Side-chain changes in a nanobody against a Phocaeicola DUF3791 protein

The target is a DUF3791 domain-containing protein from Phocaeicola: MLHRKLNTRGLDAFSESDEERMSKIIIFAYVSSTAVDMDYDIKDKMEWTIIFIREFGRKYGLSMKQAFNYLSRFKGIDFIDRHYDYVHTQSFASMVDDIAEYCHRHGGALV

The starting binder is a 124-residue nanobody: EVQLVESGGGVVQPGGSLRLSCAASGFTISSSIMYWYRQAAGIERELIASIFSSGGTYYVDSVKGRFTISRDNSENTMYLQMNSLRAEDTGLYYCAALDYSDDDKFNFGDREYWGQGTLVTVSS

Predicted starting complex, target first:
């Protein structure tokens, strides 16, 4: 379990693997947004990020899971969370290029 | 079992209009992310429009102002209204969905569905 727990334990209908998948996206939306963006629908931010991960994976020949793991490891998800006000106004193609460069600066091998 | 079925493609003159439909069965579109992709000959499939479960939308610049994505939750159907069509809009149009609404909501990405595509030809 990630140290930043997703607060869904009261629902208990899901396996630990299922919680881990959701927690990577939902915890990202909840925990990383402690620098409060009160004007954004958390659901819209999550869904924008899901489309982004899919388009990133399409460019680099990765599955959704592989793309998410890469983006998580090399600060791509963190970049989206911290800069969402800017990021969501840009094209997906442009942001794939920019965030791939950012991940590369943080140790990622994709260029 | 899940299906996405596109319809509404055809041959149209430049400047004309078409409306594409994407009828979904086996899941509820109101809690899904829905997309339209376009593939022209010799080119990779391009995301051109998306509609979020909240109703928010995205359009690639080349179609912005001319295309409108929408959905009818009561008919479980997504639409793409295409106006002011141009020759470069010719291609195979696919709908796609990412469904994370069932009791496996935490399995995002594992429930991606694609339609078969519907052909749009814009020629004089």
């Amino acid at each position: 379990m990630l140290h930043r727990k997703l607060n869904t334990r009261g629902l208990d209908a899901f396996s630990e693997s299922d919680e881990e998948r959701m927690s990577k996206i939902i915890i990202f939306a909840y925990v990383s947004s402690t620098a409060v963006d009160m004007d954004y629908d958390i659901k819209d931010k999550m869904e924008w990020t899901i489309i982004f991960i899919r388009e990133f994976g399409r460019k680099y020949g990765l599955s959704m899971k592989q793309a998410f793991n890469y983006l998580s490891r090399f600060k791509g998800i963190d970049f989206i969370d911290r800069h969402y006000d800017y990021v969501h106004t840009q094209s997906f193609a442009s942001m794939v290029d920019d965030i791939a460069e950012y991940c590369h600066r943080h140790g990622g091998a994709l260029v | 079992e899940v299906q996405l079925v596109e319809s509404g493609g055809g041959v149209v003159q430049p400047g004309g209009s078409l409306r594409l439909s994407c009828a979904a069965s086996g899941f509820t579109i109101s809690s899904s992310i829905m997309y339209w992709y376009r593939q022209a000959a010799g080119i990779e499939r391009e995301l051109i429009a998306s509609i979020f479960s909240s109703g928010g939308t995205y359009y690639v610049d080349s179609v912005k102002g001319r295309f409108t994505i929408s959905r009818d939750n009561s008919e479980n159907t997504m639409y793409l209204q295409m106006n002011s069509l141009r020759a470069e809009d010719t291609g195979l149009y696919y709908c796609a969905a990412l469904d994370y609404s069932d009791d496996d909501k935490f399995n995002f990405g594992d429930r991606e569905y694609w339609g078969q595509g519907t052909l749009v030809t814009v020629s004089s």

The site is mostly helical. Target Glu47, Trp48, Ile50 and Ile51 form its middle, covered by binder Ile33, Tyr35 and Phe52. On one side, target Lys43 and Asp44 meet serines of CDR2; on the other, target Arg54, Glu55 and Arg58 meet the framework. CDR3 reaches toward target Met22 and Met64. Numbering runs sequentially along each chain and follows no antibody scheme.

All structures and shifts in binding here are computed, and none has been checked by experiment. Each variant is made from the best design so far, the baseline, and compared with it.

We begin with arginine in place of binder Gly56, and the takeaway is that predicted binding holds steady. This CDR2 glycine has no steady contact, whereas the arginine forms a salt bridge with target Asp44, hydrogen-bonds to Tyr84 and the backbone of His88, and rests against His88. The contacts do not explain why this brings no gain, and the starting design remains the baseline.

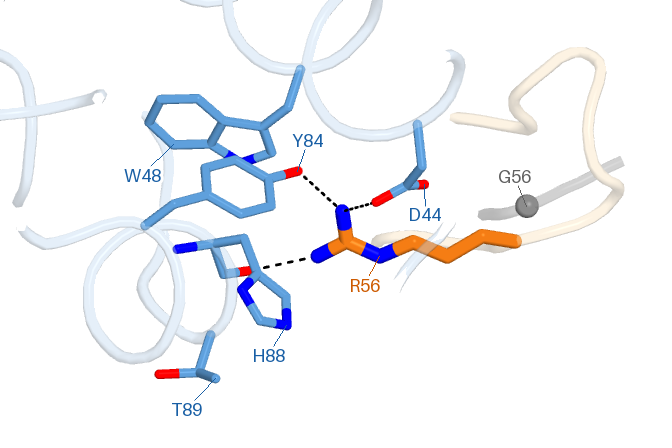
Arginine in place of Gly56, with the old residue gray, the new one orange, and target Asp44, Trp48, Tyr84, His88 and Thr89 blue. Each close-up shows one of several predicted models, with close polar atoms joined by dashes; the text goes by what most predictions agree on, which may be fewer bonds.

With tryptophan in place of Tyr35 and phenylalanine in place of Tyr100, the nanobody is predicted to bind more weakly than the baseline. Tyr35 in CDR1 lies against target Ile51 and Arg54, while Tyr100 in CDR3 touches target Met46 and hydrogen-bonds to Glu47. The variant cannot be placed reliably on the target. The larger ring at 35 may crowd the helix, but the two changes cannot be separated.

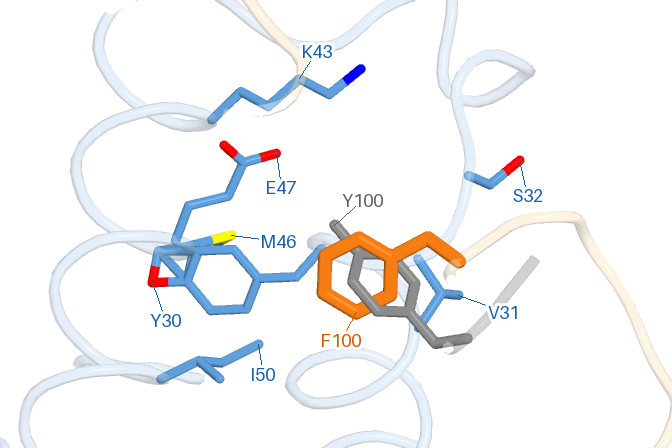
Phenylalanine in place of Tyr100, with target residues including Lys43, Met46, Glu47 and Ile50.

Asparagine in place of Ser54 and methionine in place of Phe106 produce far looser modelled binding. In the baseline, the CDR2 serine hydrogen-bonds to target Asp44 and the CDR3 phenylalanine leans on target Met22. No dependable structure emerges for the variant, so we cannot tell which site suffers.

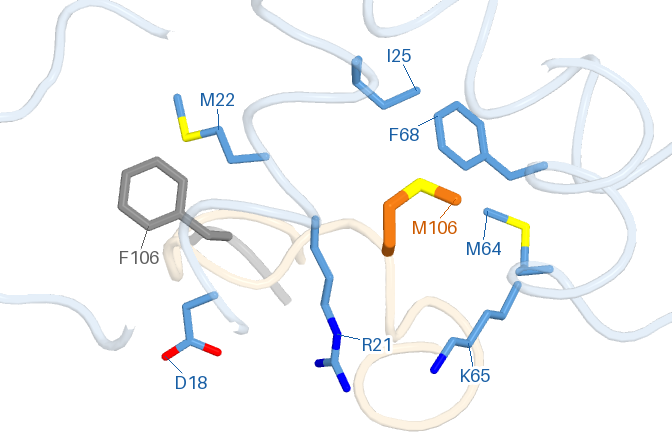
Methionine in place of Phe106, laid onto the baseline's pose, with target residues including Arg21, Met22 and Met64.

Set against the baseline, the variant with histidine in place of Phe52 and phenylalanine in place of Tyr58 is computed to be far inferior. Both original CDR2 rings cover target surface, Phe52 over Glu47, Trp48 and Ile51, and Tyr58 over Phe92. The new arrangement is uncertain. A smaller, more polar histidine may suit that largely nonpolar patch poorly, though the missing hydroxyl at 58 could equally be responsible.

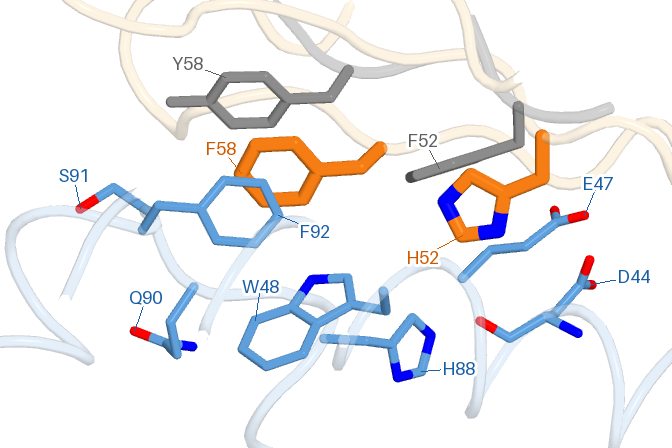
Histidine in place of Phe52 and phenylalanine in place of Tyr58, with target residues including Glu47, Trp48 and Phe92.

From what the model says, glycine in place of Ser54 likely has no effect on binding. The serine's hydrogen bond to target Asp44 gives way to backbone bonds from binder Gly54 and Gly56. Binder Tyr35 and Phe108 meanwhile lose their packing against target Ile51 and Ile50, respectively. The serine side chain seems dispensable, but the change is not kept.

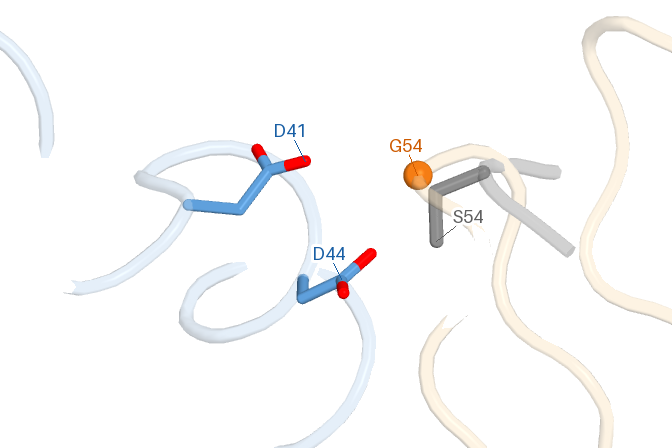
Glycine in place of Ser54, with target Asp41 and Asp44.

Glutamate in place of Ser53, together with asparagine in place of Tyr100, severely compromises predicted affinity. Both original residues hydrogen-bond to target Glu47, and Ser53 in CDR2 also bonds to target Lys43. There is no trustworthy pose to inspect. An acid beside Glu47 would plausibly be repelled, although the asparagine may share the blame.

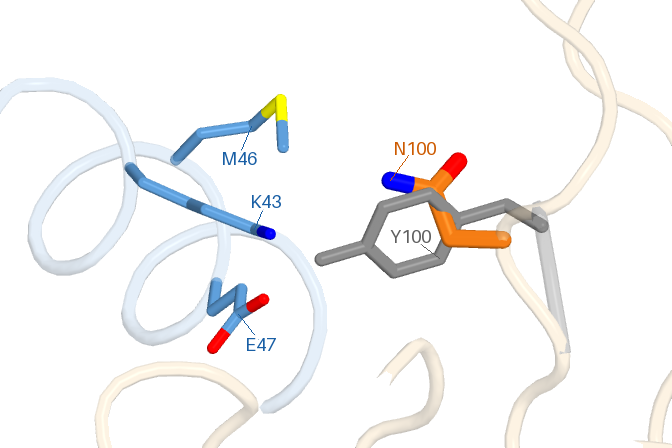
Asparagine in place of Tyr100, laid onto the baseline's pose, with target Lys43, Met46 and Glu47.

For leucine in place of Tyr100, the upshot is that predicted binding improves. Leucine gives up the tyrosine's contact with target Met46 and its hydrogen bond to Glu47, which it now only grazes. The gains lie elsewhere: binder Ser54 meets target Lys43, and target Arg58 acquires a salt bridge with binder Glu112 and packing from binder Trp114. Perhaps the smaller side chain lets the nanobody settle differently. This becomes the baseline.

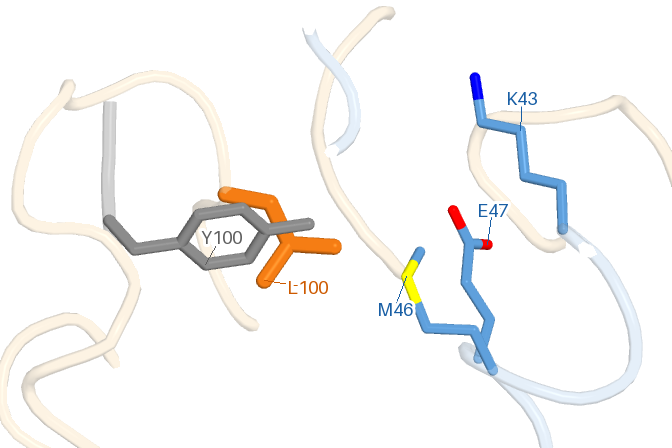
Leucine in place of Tyr100, with target Lys43, Met46 and Glu47.

With phenylalanine in place of Ile33 and tyrosine in place of Ser54, binding is expected to be far weaker. Ile33 in CDR1 sits against target Glu47, Ile50 and Ile51, and Ser54 fits beside target Tyr40, Lys43 and Asp44. Either spot may be too tight for an aromatic ring, but the variant has no reliable pose to confirm that.

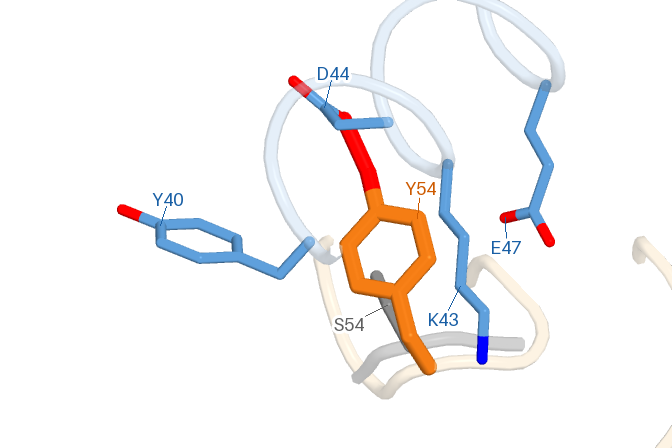
Tyrosine in place of Ser54, with target Tyr40, Lys43, Asp44 and Glu47.

Phenylalanine in place of Tyr58, now on its own, produces far looser predicted binding. The tyrosine lies on the target loop at Ser91 and Phe92, and removing just its hydroxyl leaves the complex without a convincing pose. This suggests an important polar role, although the baseline's contacts at this position show only packing and do not explain so large a loss.

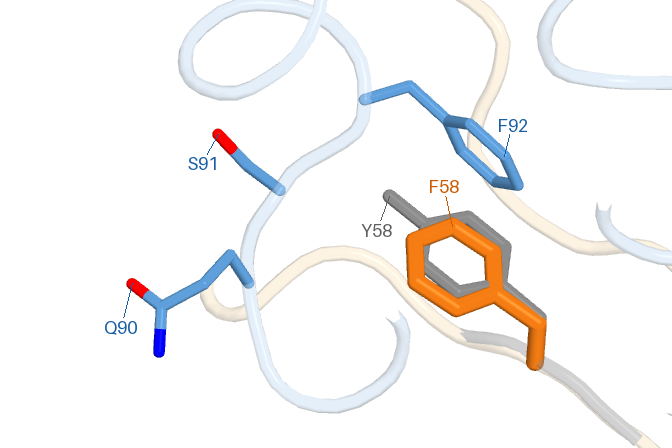
Phenylalanine in place of Tyr58, with target Gln90, Ser91 and Phe92.

Arginine in place of Gly56 is tried again, this time alongside Leu100, and its computed binding is superior to the baseline's. Where glycine only brushes target Asp44, arginine forms a salt bridge with it and reaches target His88, hydrogen-bonding to both side chain and backbone. Binder Tyr37 and Arg45 gain contacts with target Arg58, while binder Glu112 loses its bridge there and Ser54 lets go of target Lys43 and Asp44. A long cation appears well suited to spanning Asp44 and His88, but since it makes no difference alongside Tyr100, the benefit seems to depend on context. Arg56 is carried forward.

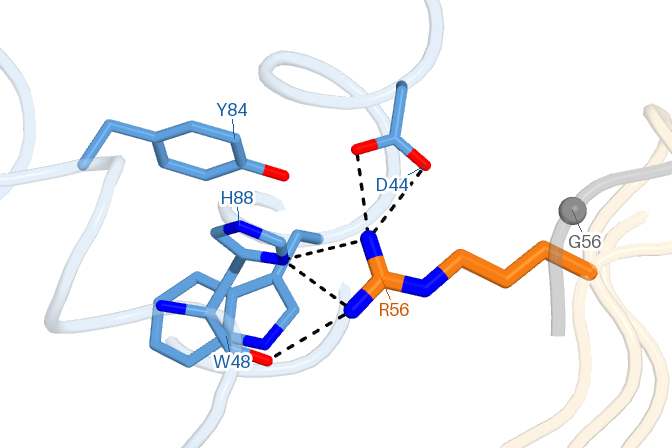
Arginine in place of Gly56, with target Asp44, Trp48, Tyr84 and His88.

The model suggests that serine in place of Asn107 likely leaves binding unchanged. This CDR3 position trades a glancing contact with target Ser23 for equally faint ones with Glu19 and Glu20, and binder Phe106 settles against Ser23. Neither side chain at 107 seems to contribute much, and the baseline stands.

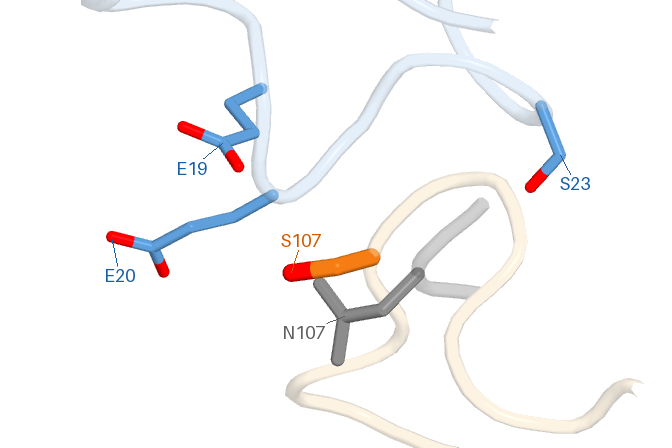
Serine in place of Asn107, with target Glu19, Glu20 and Ser23.

Leucine in place of Ile33, with arginine in place of Phe52, compromises predicted affinity. Leucine still touches target Glu47 but shifts from Ile51 to Ile50. Arginine gains a salt bridge with target Asp44 and loses the ring's contact with Trp48. Binder Arg56 and Tyr58 also lose hydrogen bonds to the target backbone at His88 and Phe92, and binder Leu100 comes away from Glu47. The new charge pair apparently cannot make up for these losses, though neither change is isolated.

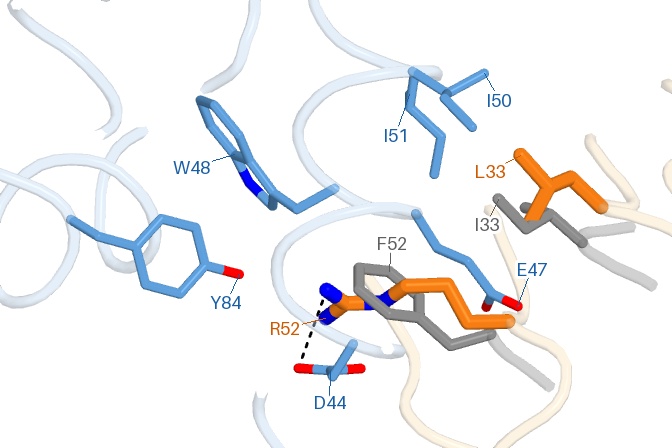
Arginine in place of Phe52 and leucine in place of Ile33, with target residues including Asp44, Trp48, Ile50 and Ile51.

The takeaway for asparagine in place of Asp102 is that modelled binding holds steady. Neither residue makes a lasting contact from this part of CDR3, which is probably why removing the charge matters little. Binder Phe106 again picks up target Ser23, and the baseline is unchanged.

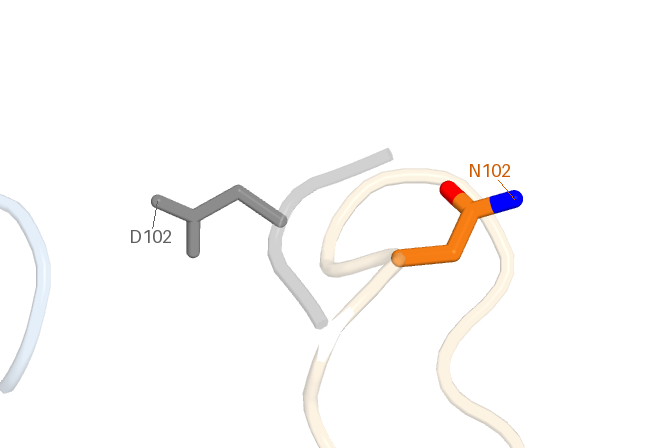
Asparagine in place of Asp102, with the old binder laid onto the new pose and no target residue close enough to draw.

With aspartate in place of Gly109, predicted binding is stronger than for the baseline. The CDR3 glycine hardly reaches target Met64. Aspartate sits against target Ser63 and Met64 and hydrogen-bonds to the backbone of Met64 and Lys65, while binder Tyr37 gains packing on target Arg54. Met64 and Lys65 begin a helix, where exposed backbone amides welcome a carboxylate, so the aspartate probably acts as a helix cap. Asp109 joins the baseline.

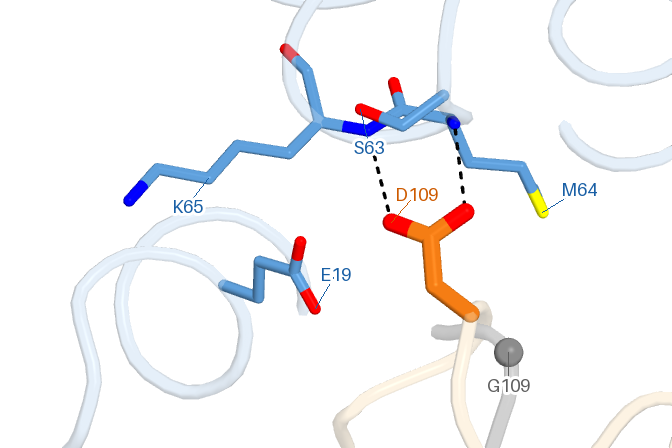
Aspartate in place of Gly109, with target Glu19, Ser63, Met64 and Lys65.

Serine in place of Phe108 and tyrosine in place of Glu112, both in CDR3, produce far looser computed binding. The phenylalanine covers target Ile50 and Met64, whereas serine scarcely reaches the surface. Tyrosine still lies against target Arg54 but cannot replace the glutamate's salt bridge. Binder Tyr35 and Tyr37 lose their hold on Arg54 too, although Phe52 gains a contact with target Asp44. Lost nonpolar cover and lost charge pairing may both contribute.

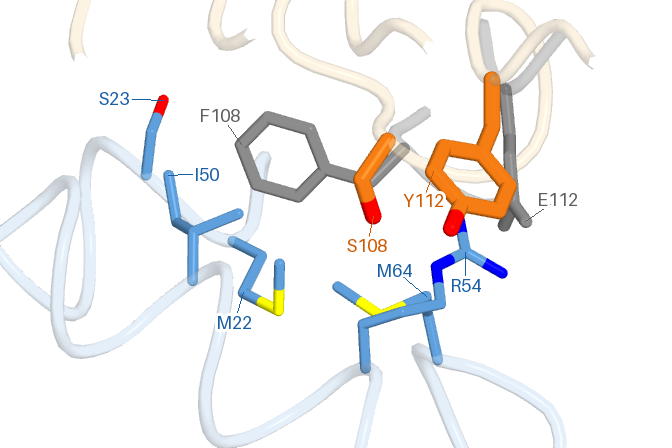
Serine in place of Phe108 and tyrosine in place of Glu112, with target residues including Ile50, Arg54 and Met64.

Set against the baseline, arginine in place of Phe106 gives indistinguishable predicted binding. The ring, by now resting on target Ser23 and Lys24, is exchanged for a side chain that just skims Glu19, and binder Arg56 loses its packing on target His88. The ring's contacts appear to count for little here. The baseline keeps Phe106.

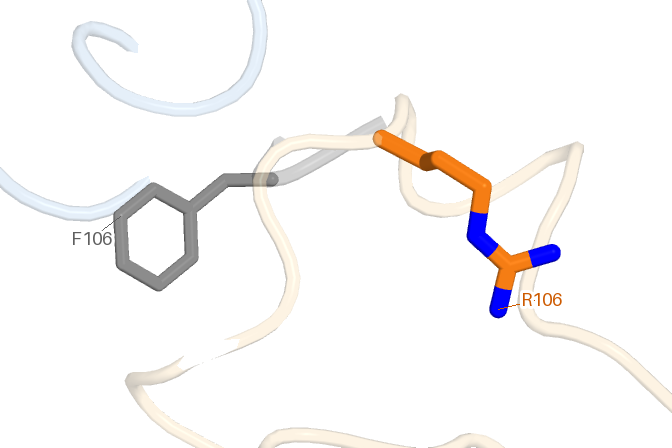
Arginine in place of Phe106, with the old binder laid onto the new pose and no target residue near enough to show.

According to the model, leucine in place of Phe108 with aspartate in place of Glu112 likely enhances binding. Leucine leaves target Ile50, keeps Met64 and nestles against Met22, Ser23 and Lys24, with a backbone-to-backbone hydrogen bond to Met22. Aspartate preserves the salt bridge to target Arg54 and also touches Met64. Binder Trp114 gains packing on target Arg58, while Arg56 loses it on target His88. Unlike serine and tyrosine, this pair retains a hydrophobe and an acid, which may let the loop refit without sacrificing either role. Neither change can be credited alone, and both are kept.

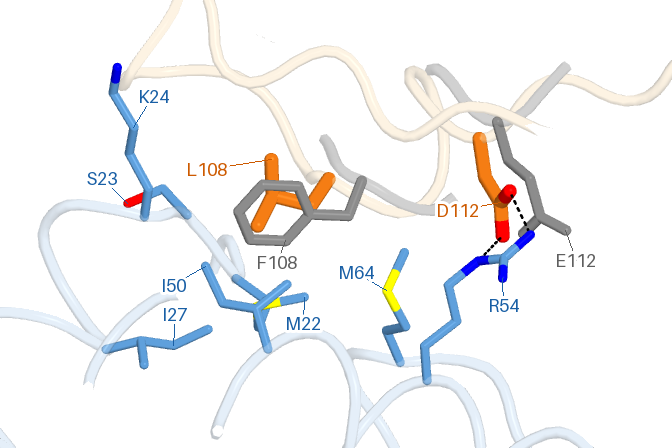
Leucine in place of Phe108 and aspartate in place of Glu112, with target residues including Met22, Ser23, Lys24, Arg54 and Met64.

Glutamate in place of Leu100 compromises predicted affinity. In this baseline the leucine rests on target Glu47, and its backbone hydrogen-bonds to target Lys24. Glutamate still touches Glu47, but it loses that bond and brings one negative charge close to another. Repulsion is the likely cost, and Leu100 stays.

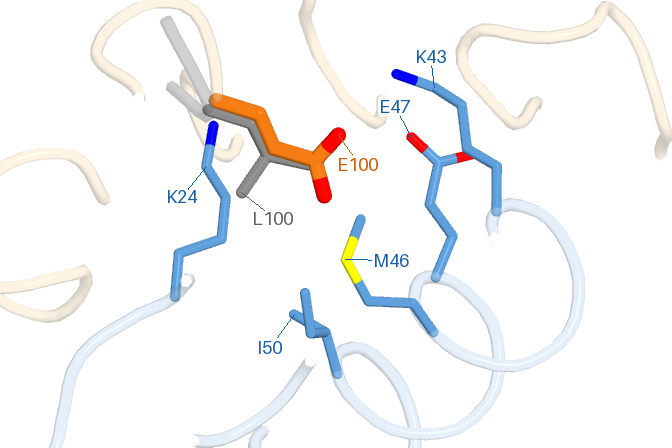
Glutamate in place of Leu100, with target residues including Lys24, Lys43 and Glu47.

The best design overall carries Arg56, Leu100, Leu108, Asp109 and Asp112, and is predicted to bind far better than the start. Its sequence is: EVQLVESGGGVVQPGGSLRLSCAASGFTISSSIMYWYRQAAGIERELIASIFSSGRTYYVDSVKGRFTISRDNSENTMYLQMNSLRAEDTGLYYCAALDLSDDDKFNLDDRDYWGQGTLVTVSS

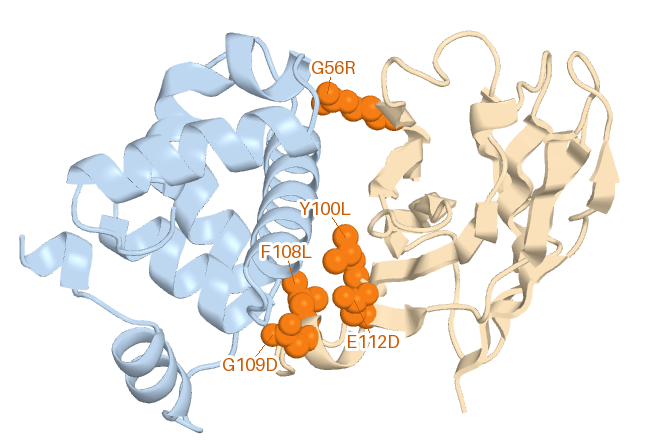
The whole final complex, with the target pale blue, the binder pale orange and the side chains that differ from the start as orange spheres.

Against this target, the predictions favor a nonpolar and aromatic centre, with binder Ile33, Tyr35 and Phe52 covering the helix around target Trp48 and Ile51. Binder Tyr58, hydroxyl included, is favored beside target Phe92, to whose backbone it hydrogen-bonds in the final model. Framework Tyr37, Leu47 and Trp114 extend the interface over target Glu55 and Arg58, though no variant tests them.

Around that centre, the predictions favor matched charges and hydrogen bonds: arginine at binder 56 for target Asp44 and His88, at least with leucine at binder 100; aspartate at 109 for the backbone of target Met64 and Lys65; and an acid at 112 for target Arg54. Binder 108 appears to need a hydrophobe near target Met64, and leucine paired with Asp112 fares best. Binder positions 102, 106 and 107 tolerate the single changes tried, as 54 tolerates glycine.

The predictions disfavor an acid beside target Glu47 and the loss of the hydroxyl from binder Tyr58. On the weaker evidence of paired changes, they also disfavor bulkier side chains at binder 33, 35 and 54, polar replacements for Phe52, and giving up the hydrophobe at 108 along with the acid at 112.